# A Minibinder Against an FMN Reductase-Like Domain, Mutation by Mutation

The target was the NADPH-dependent FMN reductase-like domain-containing protein from Bacillota.

Target sequence: MKTLIFTGTPRKNGDTMALVKELISHLQGEYKIVNAYDCNIKPCIDCRYCWENSGCAVKDEMQEVYDYIEKCDNVIIASPLYFSELTGPLLSVTSRFQTYYCAKFIRKVKPIEKEKKGGVILVGGGDGSIDKAYSTAKILLKDVNCTEIAPVVYSHNTDKVPSKNDIEALAAVRELANFFNEK

Starting binder: QEDYTEDEKEEMVFFFRLRLLAAKERAKKNGPEGREAYEQLFFEYQAFLAEMGMEEDLDFFFFN

A model of the two together, with the target as the first chain:
Amino acid sequence: MKTLIFTGTPRKNGDTMALVKELISHLQGEYKIVNAYDCNIKPCIDCRYCWENSGCAVKDEMQEVYDYIEKCDNVIIASPLYFSELTGPLLSVTSRFQTYYCAKFIRKVKPIEKEKKGGVILVGGGDGSIDKAYSTAKILLKDVNCTEIAPVVYSHNTDKVPSKNDIEALAAVRELANFFNEK
Amino acid sequence: QEDYTEDEKEEMVFFFRLRLLAAKERAKKNGPEGREAYEQLFFEYQAFLAEMGMEEDLDFFFFN
């Protein structure tokens, strides 16, 4: 089983990564982490190469990510909320999913044959709405052919209770691991 | 012909918005030619929204 995890946090030991580490400790098989704050992946430049051709013309680390997407079983988006949305760097990396959108709506072909399971982990210091960030994450997961998406894992009020001590969020992460581990 | 599901429309809007944001940033660097290209794309987006029967607060996309 192969799991791809996009993380949208600059903090290696913050609340988002605490939940990702808990997930990984229960997850079967291999995983690959794409840290949006620590990767050599340029945003989409709207060159429109993918309007007529498969793949992306920008040759950077995203090419390895495309290869992993082709083969992986699960995709996870894990991010803190910045202004009720996914972080800017995470949106920048995932803008490179434009090639999958173009395949579906412009070239009229299926870019990814393997059906996948998807997951979303969101973290907020307060108690604000997650609706926009969750909607964005689901669009991205569906774009890479996640046909089954687990209920969102949301750890909130982390200014008061860190996610590593959020009993409900930790339980939800374990259920997310069970969802991915099922055949 | 244009029987997109609501999910498909949301995906189209999301990726159209990403193209607009990239074009706006390039327009800040590329002077009048960049601004014209951005404004053309923004007009295309407004036509797209109208065709899909969708509404959005467009204030953010006006060039200032």

The structures and the binding outcomes described here are all computational predictions; none was measured in an experiment.

## The patch at T136, I139 and L140

The first mutant carried one mutation, F14L. In the starting design, F14 on the binder's helix 1 lay against the target's T136, I139 and L140. In terms of binding the target, F14L presumably made the binder far superior to the starting design, so it became the template. L14 touched the same three residues. Nearby, the binder's L18 now reached L91, A22 reached P43, and the R26 side chain hydrogen-bonded to the backbone of C44, while D7 lost its salt bridge with K142. Perhaps the smaller, flexible leucine let the helix settle more closely.

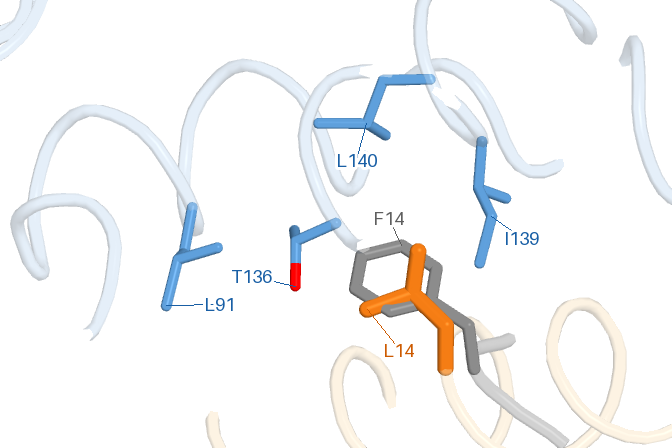
Close-up of F14L with the target's L91, T136, I139 and L140; the old side chain is gray, the new one orange and the target's residues blue. These views use one predicted model apiece and draw its polar contacts as dashes; the text follows the consensus of the predictions, so the two can differ.

## Around D46 and R48

The next mutant combined E2Q, R19L and E44Q. E2 had no lasting contact with the target. R19, on helix 1, formed a salt bridge with D46 and lay against Q98, with the like-charged R48 close by. E44, on helix 2, formed a salt bridge with R48. According to the structural model, the three mutations together left binding to the target about unaffected, and the template stayed as it was. L19 touched C44, D46 and Q98, while Q44 only grazed R48. Greasy contacts from leucine may have made up for the lost charge pairing.

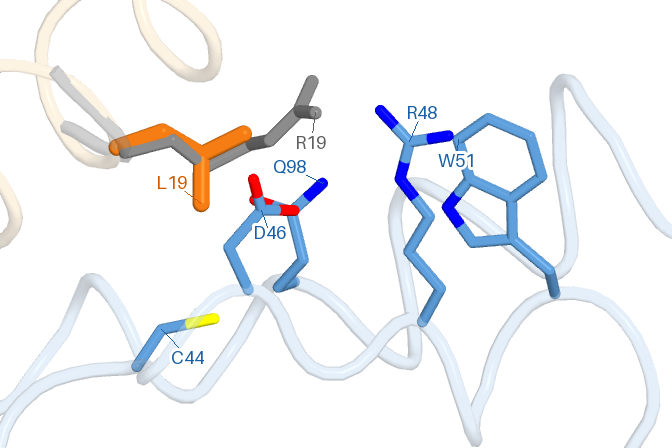
Close-up of R19L with the target's C44, D46, R48, W51 and Q98.

Then came E8D, R26K and L41A. E8 sat against F105. The side chain of R26 hydrogen-bonded to the backbone of C44 and I45 and also rested on I45, and L41 on helix 2 touched D46. Engagement of the target by this variant was predicted to wane sharply, so the template was kept. D8 actually gained a salt bridge with K104 and held on to F105. But K26 merely brushed I45, A41 touched nothing on the target, and A22 let go of P43. Lysine lacks arginine's branched, multiply hydrogen-bonding tip, which may be part of the loss, though L41A came along with it.

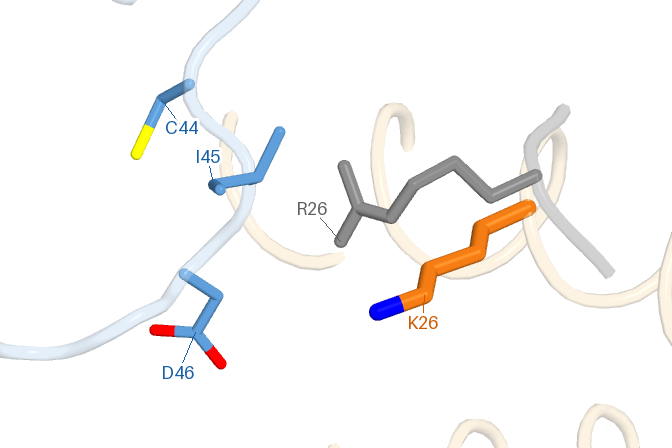
Close-up of R26K with the target's C44, I45 and D46.

## From K142 to the G88 stretch

The following mutant brought D7E, E11T and L21R, all on helix 1. In the template, neither D7 nor L21 held a target residue. E11 lay against Y101, F105 and I139 and formed a salt bridge with K104, but it also sat near D143, a like charge. Given these three mutations, the binder would likely bind the target better, and this mutant became the template. E7 formed a salt bridge with K142, T11 kept its three neighbors without the K104 bridge, and R21 settled against G88. Y4 lost F105. Removing a negative charge beside D143 may have helped, but the three mutations can't be separated.

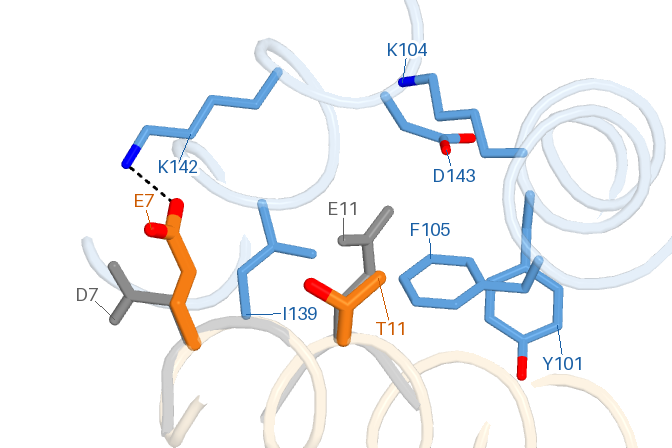
Close-up of E11T and D7E with the target's Y101, K104, F105, I139, K142 and D143.

Next were E7D, F16W and E25A. E7 held its salt bridge with K142, while F16 and E25 were out of contact with the target. In terms of binding the target, the combination presumably made the binder about on par with the template, which was therefore retained. D7 lost the bridge to K142, and W16 and A25 still touched nothing there. Aspartate's shorter side chain may not have spanned the gap, and the lost bridge seemed to cost little in this company.

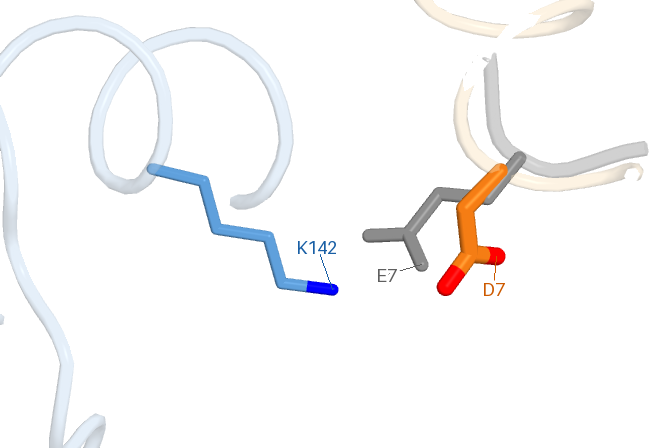
Close-up of E7D with the target's K142.

E8D returned in the next mutant, now with A22N and M54L. E8 sat against F105, A22 touched P43, and M54, in a loop, had no target partner. According to the structural model, these mutations together increased binding to the target, and the mutant became the new template. D8 again formed a salt bridge with K104 while keeping F105. N22 kept P43 and added hydrogen bonds, from its side chain to the backbone of C44 and to S95. Y4 regained F105, R21 hydrogen-bonded to S92, and L54 still touched nothing. Asparagine offers polar groups that alanine lacks, a plausible contribution to the gain.

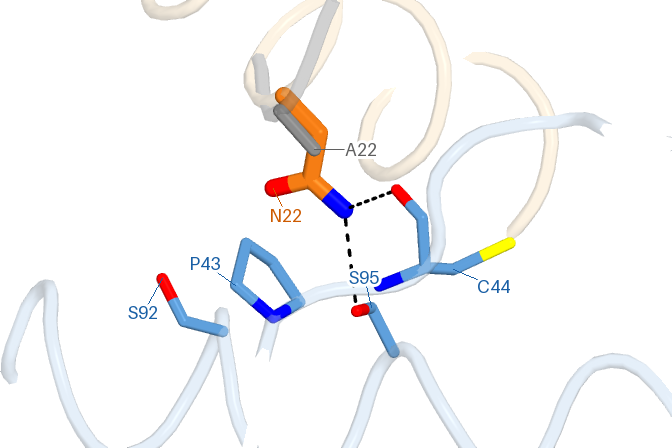
Close-up of A22N with the target's P43, C44, S92 and S95.

## Helix 1, toward F97 and Y101

F16Y came next, on its own. F16 made no contact with the target. Engagement of the target by the F16Y variant was nonetheless predicted to wane sharply, and the template stayed. The model could not place this mutant reliably, so there were no new contacts to interpret. Target contacts don't explain the result. Since the larger tryptophan had been tolerated here in a combination, the added hydroxyl is a likelier culprit than size, perhaps by disturbing the binder itself.

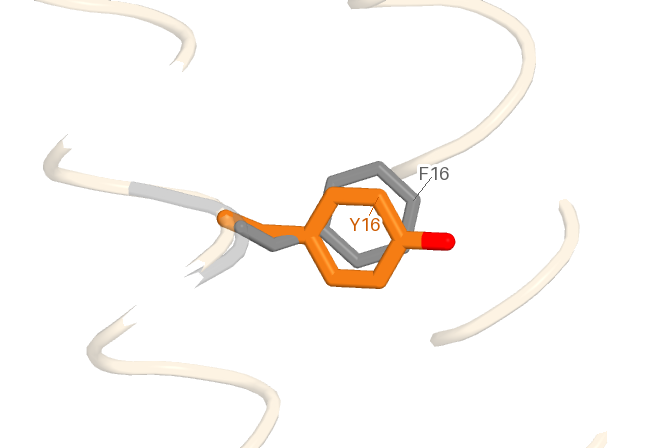
Close-up of F16Y, laid onto the earlier design's pose, with no target residue close enough to be drawn.

The next mutant held D8N, M12L and F15K. D8 had its salt bridge with K104 and its contact with F105. M12 lay against Y101 and F105, and F15 against F97, Q98, Y101 and D143. Given all three, the binder would likely bind the target far worse, so the template was unchanged. Again no trustworthy placement emerged. F15K swaps an aromatic ring for a charged chain beside F97 and Y101, which may have hurt, but nothing here isolates it.

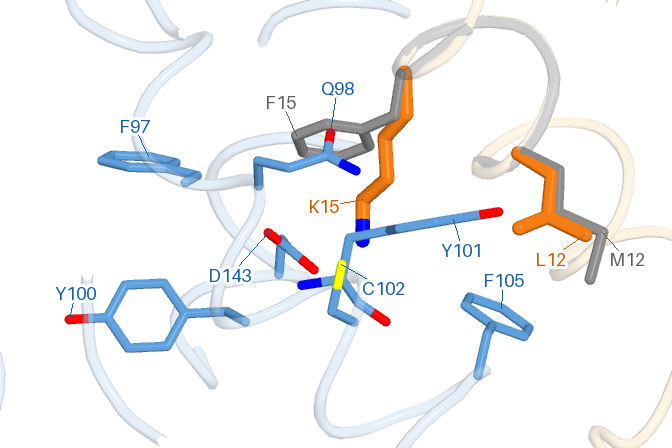
Close-up of F15K and M12L, laid onto the earlier design's pose, with the target's F97, Q98, Y100, Y101, C102, F105 and D143.

## Back at D46 and R48

R19Y, L41D and E44N followed. R19 paired with D46 and touched Q98, L41 grazed D46 and R48, and E44 paired with R48. In terms of binding the target, this mutant presumably was far inferior to the template, which was kept. Y19 still touched D46, but D41 and N44 had no firm hold on the target, and R21 lost G88 and S92. Losing the two salt bridges can't be the whole story, because R19L with E44Q had lost them at little predicted cost. A new negative charge at position 41, in the neighborhood of D46, may have added to the harm.

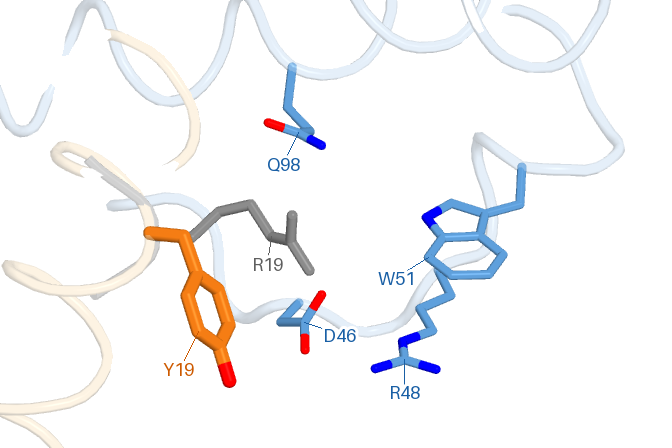
Close-up of R19Y with the target's D46, R48, W51 and Q98.

## The F105 end

The next mutant carried E2D, E7Q and M12E. E2 now just brushed K108, E7 held K142, and M12 lay against Y101 and F105. According to the structural model, the trio strongly decreased binding to the target, and the template remained. The mutant's position on the target was too uncertain to read contacts from. A likely contributor is M12E, which puts a charge where a greasy side chain had faced two aromatic residues.

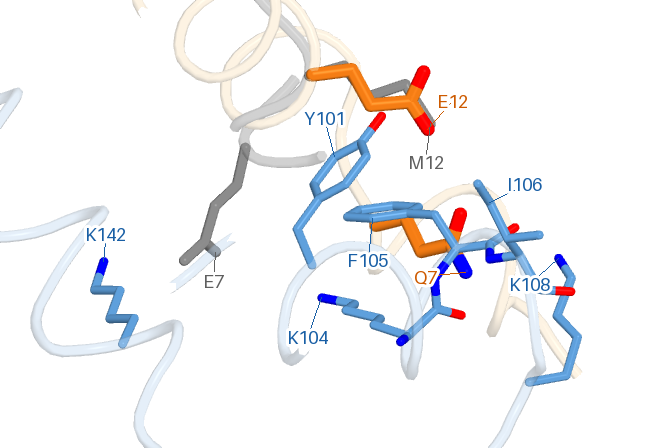
Close-up of E7Q and M12E, laid onto the earlier design's pose, with the target's Y101, K104, F105, I106, K108 and K142.

Then Y4H, E7L and T11Q. Y4 touched F105, E7 paired with K142, and T11 lay against Y101, F105 and I139. Engagement of the target by this variant was predicted to wane severely, leaving the template in place. The whole binder shifted: H4 now met Y82 and F83, Q11 met G88, P89 and S92, L7 met nothing, and R21 lost G88 and S92. Glutamine is about as large as the glutamate once accepted at position 11, so bulk alone doesn't explain the shift, and the contacts don't say which mutation caused it.

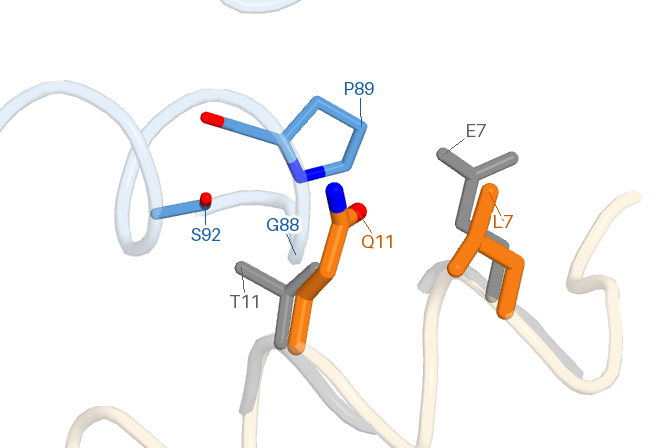
Close-up of T11Q and E7L, with the old binder laid onto the new pose, and the target's G88, P89 and S92.

M12W, L18T and R19Y came together next. M12 touched Y101 and F105, L18 touched L91 and S95, and R19 had its salt bridge with D46 and its contact with Q98. With these mutations the binder would likely bind the target far worse, and the template held. The model gave no dependable arrangement of the two proteins. Threonine is smaller and more polar than leucine, so it may have served L91 poorly, but the other two mutations could be equally to blame.

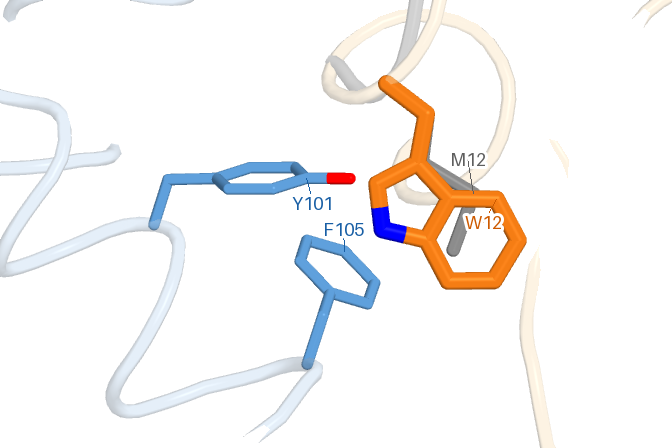
Close-up of M12W, laid onto the earlier design's pose, with the target's Y101 and F105.

## Helix 1 across L91, S95 and Y101

The next mutant combined L14F, L18Q and R19S. L14 sat on T136, I139 and L140, L18 on L91 and S95, and R19 paired with D46 and touched Q98. In terms of binding the target, the combination presumably made the binder far inferior to the template, which stayed. F14 met the same three residues as L14. Q18 and S19 only skimmed their old partners, T11 lost Y101, and R21 lost G88. A polar glutamine in leucine's greasy position is one plausible cause among three.

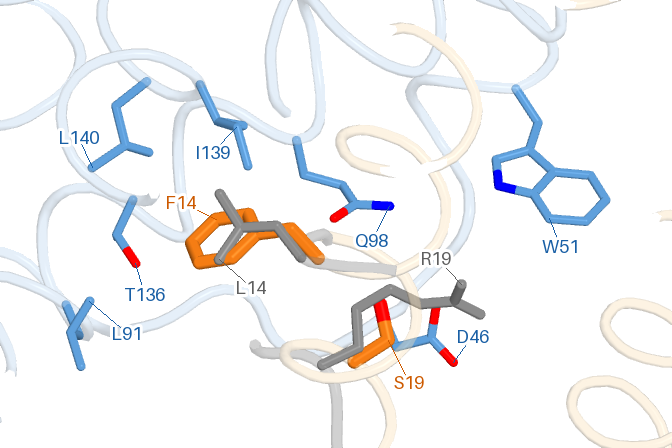
Close-up of L14F and R19S with the target's D46, W51, L91, Q98, T136, I139 and L140.

E7F, M12D and E44R followed. E7 paired with K142, M12 lay against Y101 and F105, and E44 paired with R48. According to the structural model, these mutations greatly decreased binding to the target, so the template was not replaced. No contacts could be read with confidence. E44R would set a positive charge near the target's R48, where a negative one had been, and repulsion may have contributed.

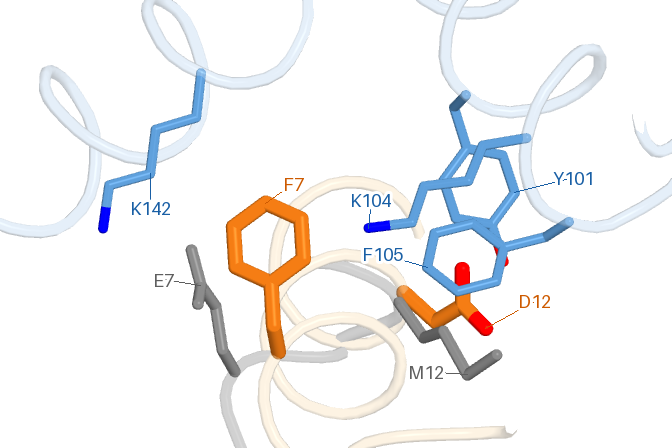
Close-up of M12D and E7F, laid onto the earlier design's pose, with the target's Y101, K104, F105 and K142.

Next were E10Q, F15M and L18F. E10 skirted I139, F15 lay against F97, Q98, Y101 and D143, and L18 against L91 and S95. Engagement of the target by this variant was predicted to wane markedly, and the template carried on. Here too the binder could not be placed with confidence. Phenylalanine is bulkier than leucine and may have crowded position 18, though F15M is just as open to suspicion.

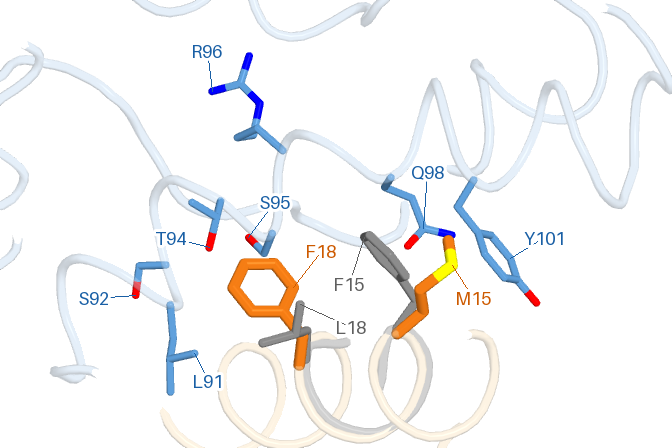
Close-up of F15M and L18F, laid onto the earlier design's pose, with the target's L91, S92, T94, S95, R96, Q98 and Y101.

L18K then came alone. L18 was in contact with L91 and S95. If given L18K, the binder would likely bind the target far worse, and the template was kept. The model did not settle on a believable pose. With no other mutation present, the loss belongs to this one, and a charged chain replacing a greasy one beside L91 is a reasonable explanation.

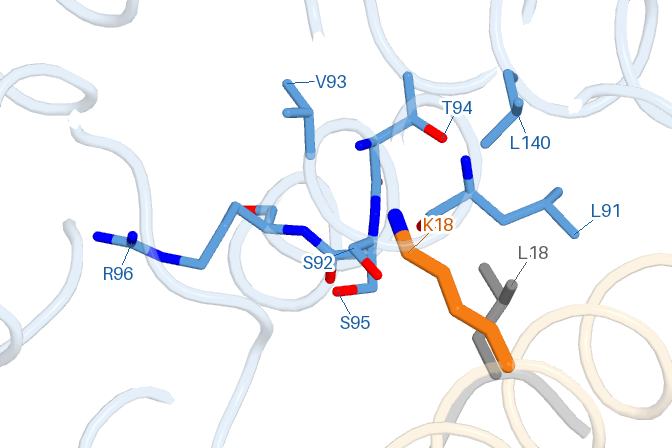
Close-up of L18K, laid onto the earlier design's pose, with the target's L91, S92, V93, T94, S95, R96 and L140.

F15M, L18I and R19N formed the next mutant. F15 touched F97, Q98, Y101 and D143, L18 touched L91 and S95, and R19 paired with D46 and touched Q98. In terms of binding the target, the mutant was presumably far inferior to the template, which stood. M15 kept only Q98 and Y101, I18 kept only S95, and N19 hydrogen-bonded to Q98 but lost D46. R21 and N22 also gave up contacts. Methionine has no aromatic ring to set beside F97, which may account for some of the loss.

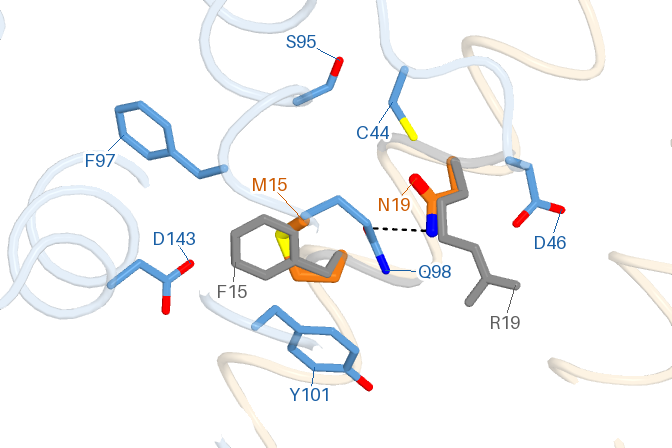
Close-up of F15M and R19N with the target's C44, D46, S95, F97, Q98, Y101 and D143.

That left the E8D, A22N and M54L mutant as the best design overall, also carrying F14L, D7E, E11T and L21R from earlier. It was predicted to bind far better than the starting binder.

Final binder: QEDYTEEDKETMVLFFRLRLRNAKERAKKNGPEGREAYEQLFFEYQAFLAEMGLEEDLDFFFFN

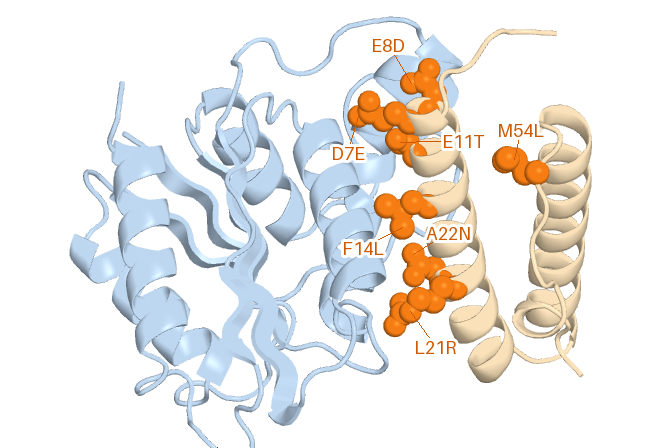
The whole final complex, with the target in pale blue, the binder in pale orange and the side chains that differ from the start as orange spheres.

## What this target wants from a binder

The predictions favor a helix with a greasy face. Leucine at 18, against L91 and S95, has the clearest support: lysine alone was predicted to be very costly, and threonine, glutamine, phenylalanine and isoleucine appeared only in combinations that fared badly. At 14, leucine is favored over phenylalanine against T136, I139 and L140. Methionine at 12 and phenylalanine at 15, facing Y101 and its neighbors, look worth keeping, although their replacements were never tried alone.

Around that face, the predictions favor polar and charged side chains matched to their partners. Aspartate at 8 can pair with K104, asparagine at 22 can hydrogen-bond near C44 and S95, and arginine at 26 can reach the backbone of C44 and I45. Threonine at 11 and arginine at 21 arrived in an improved combination, so their separate worth is unknown. The salt bridges from 7 to K142, 19 to D46 and 44 to R48 seem helpful at most, since each was lost in a combination predicted to bind about as well.

What to avoid, on these predictions, is a charge at 18 and probably at 12 or 15, and perhaps a negative charge near D46. Position 16 deserves care too: it touches nothing on the target, yet tyrosine there was predicted to be very costly.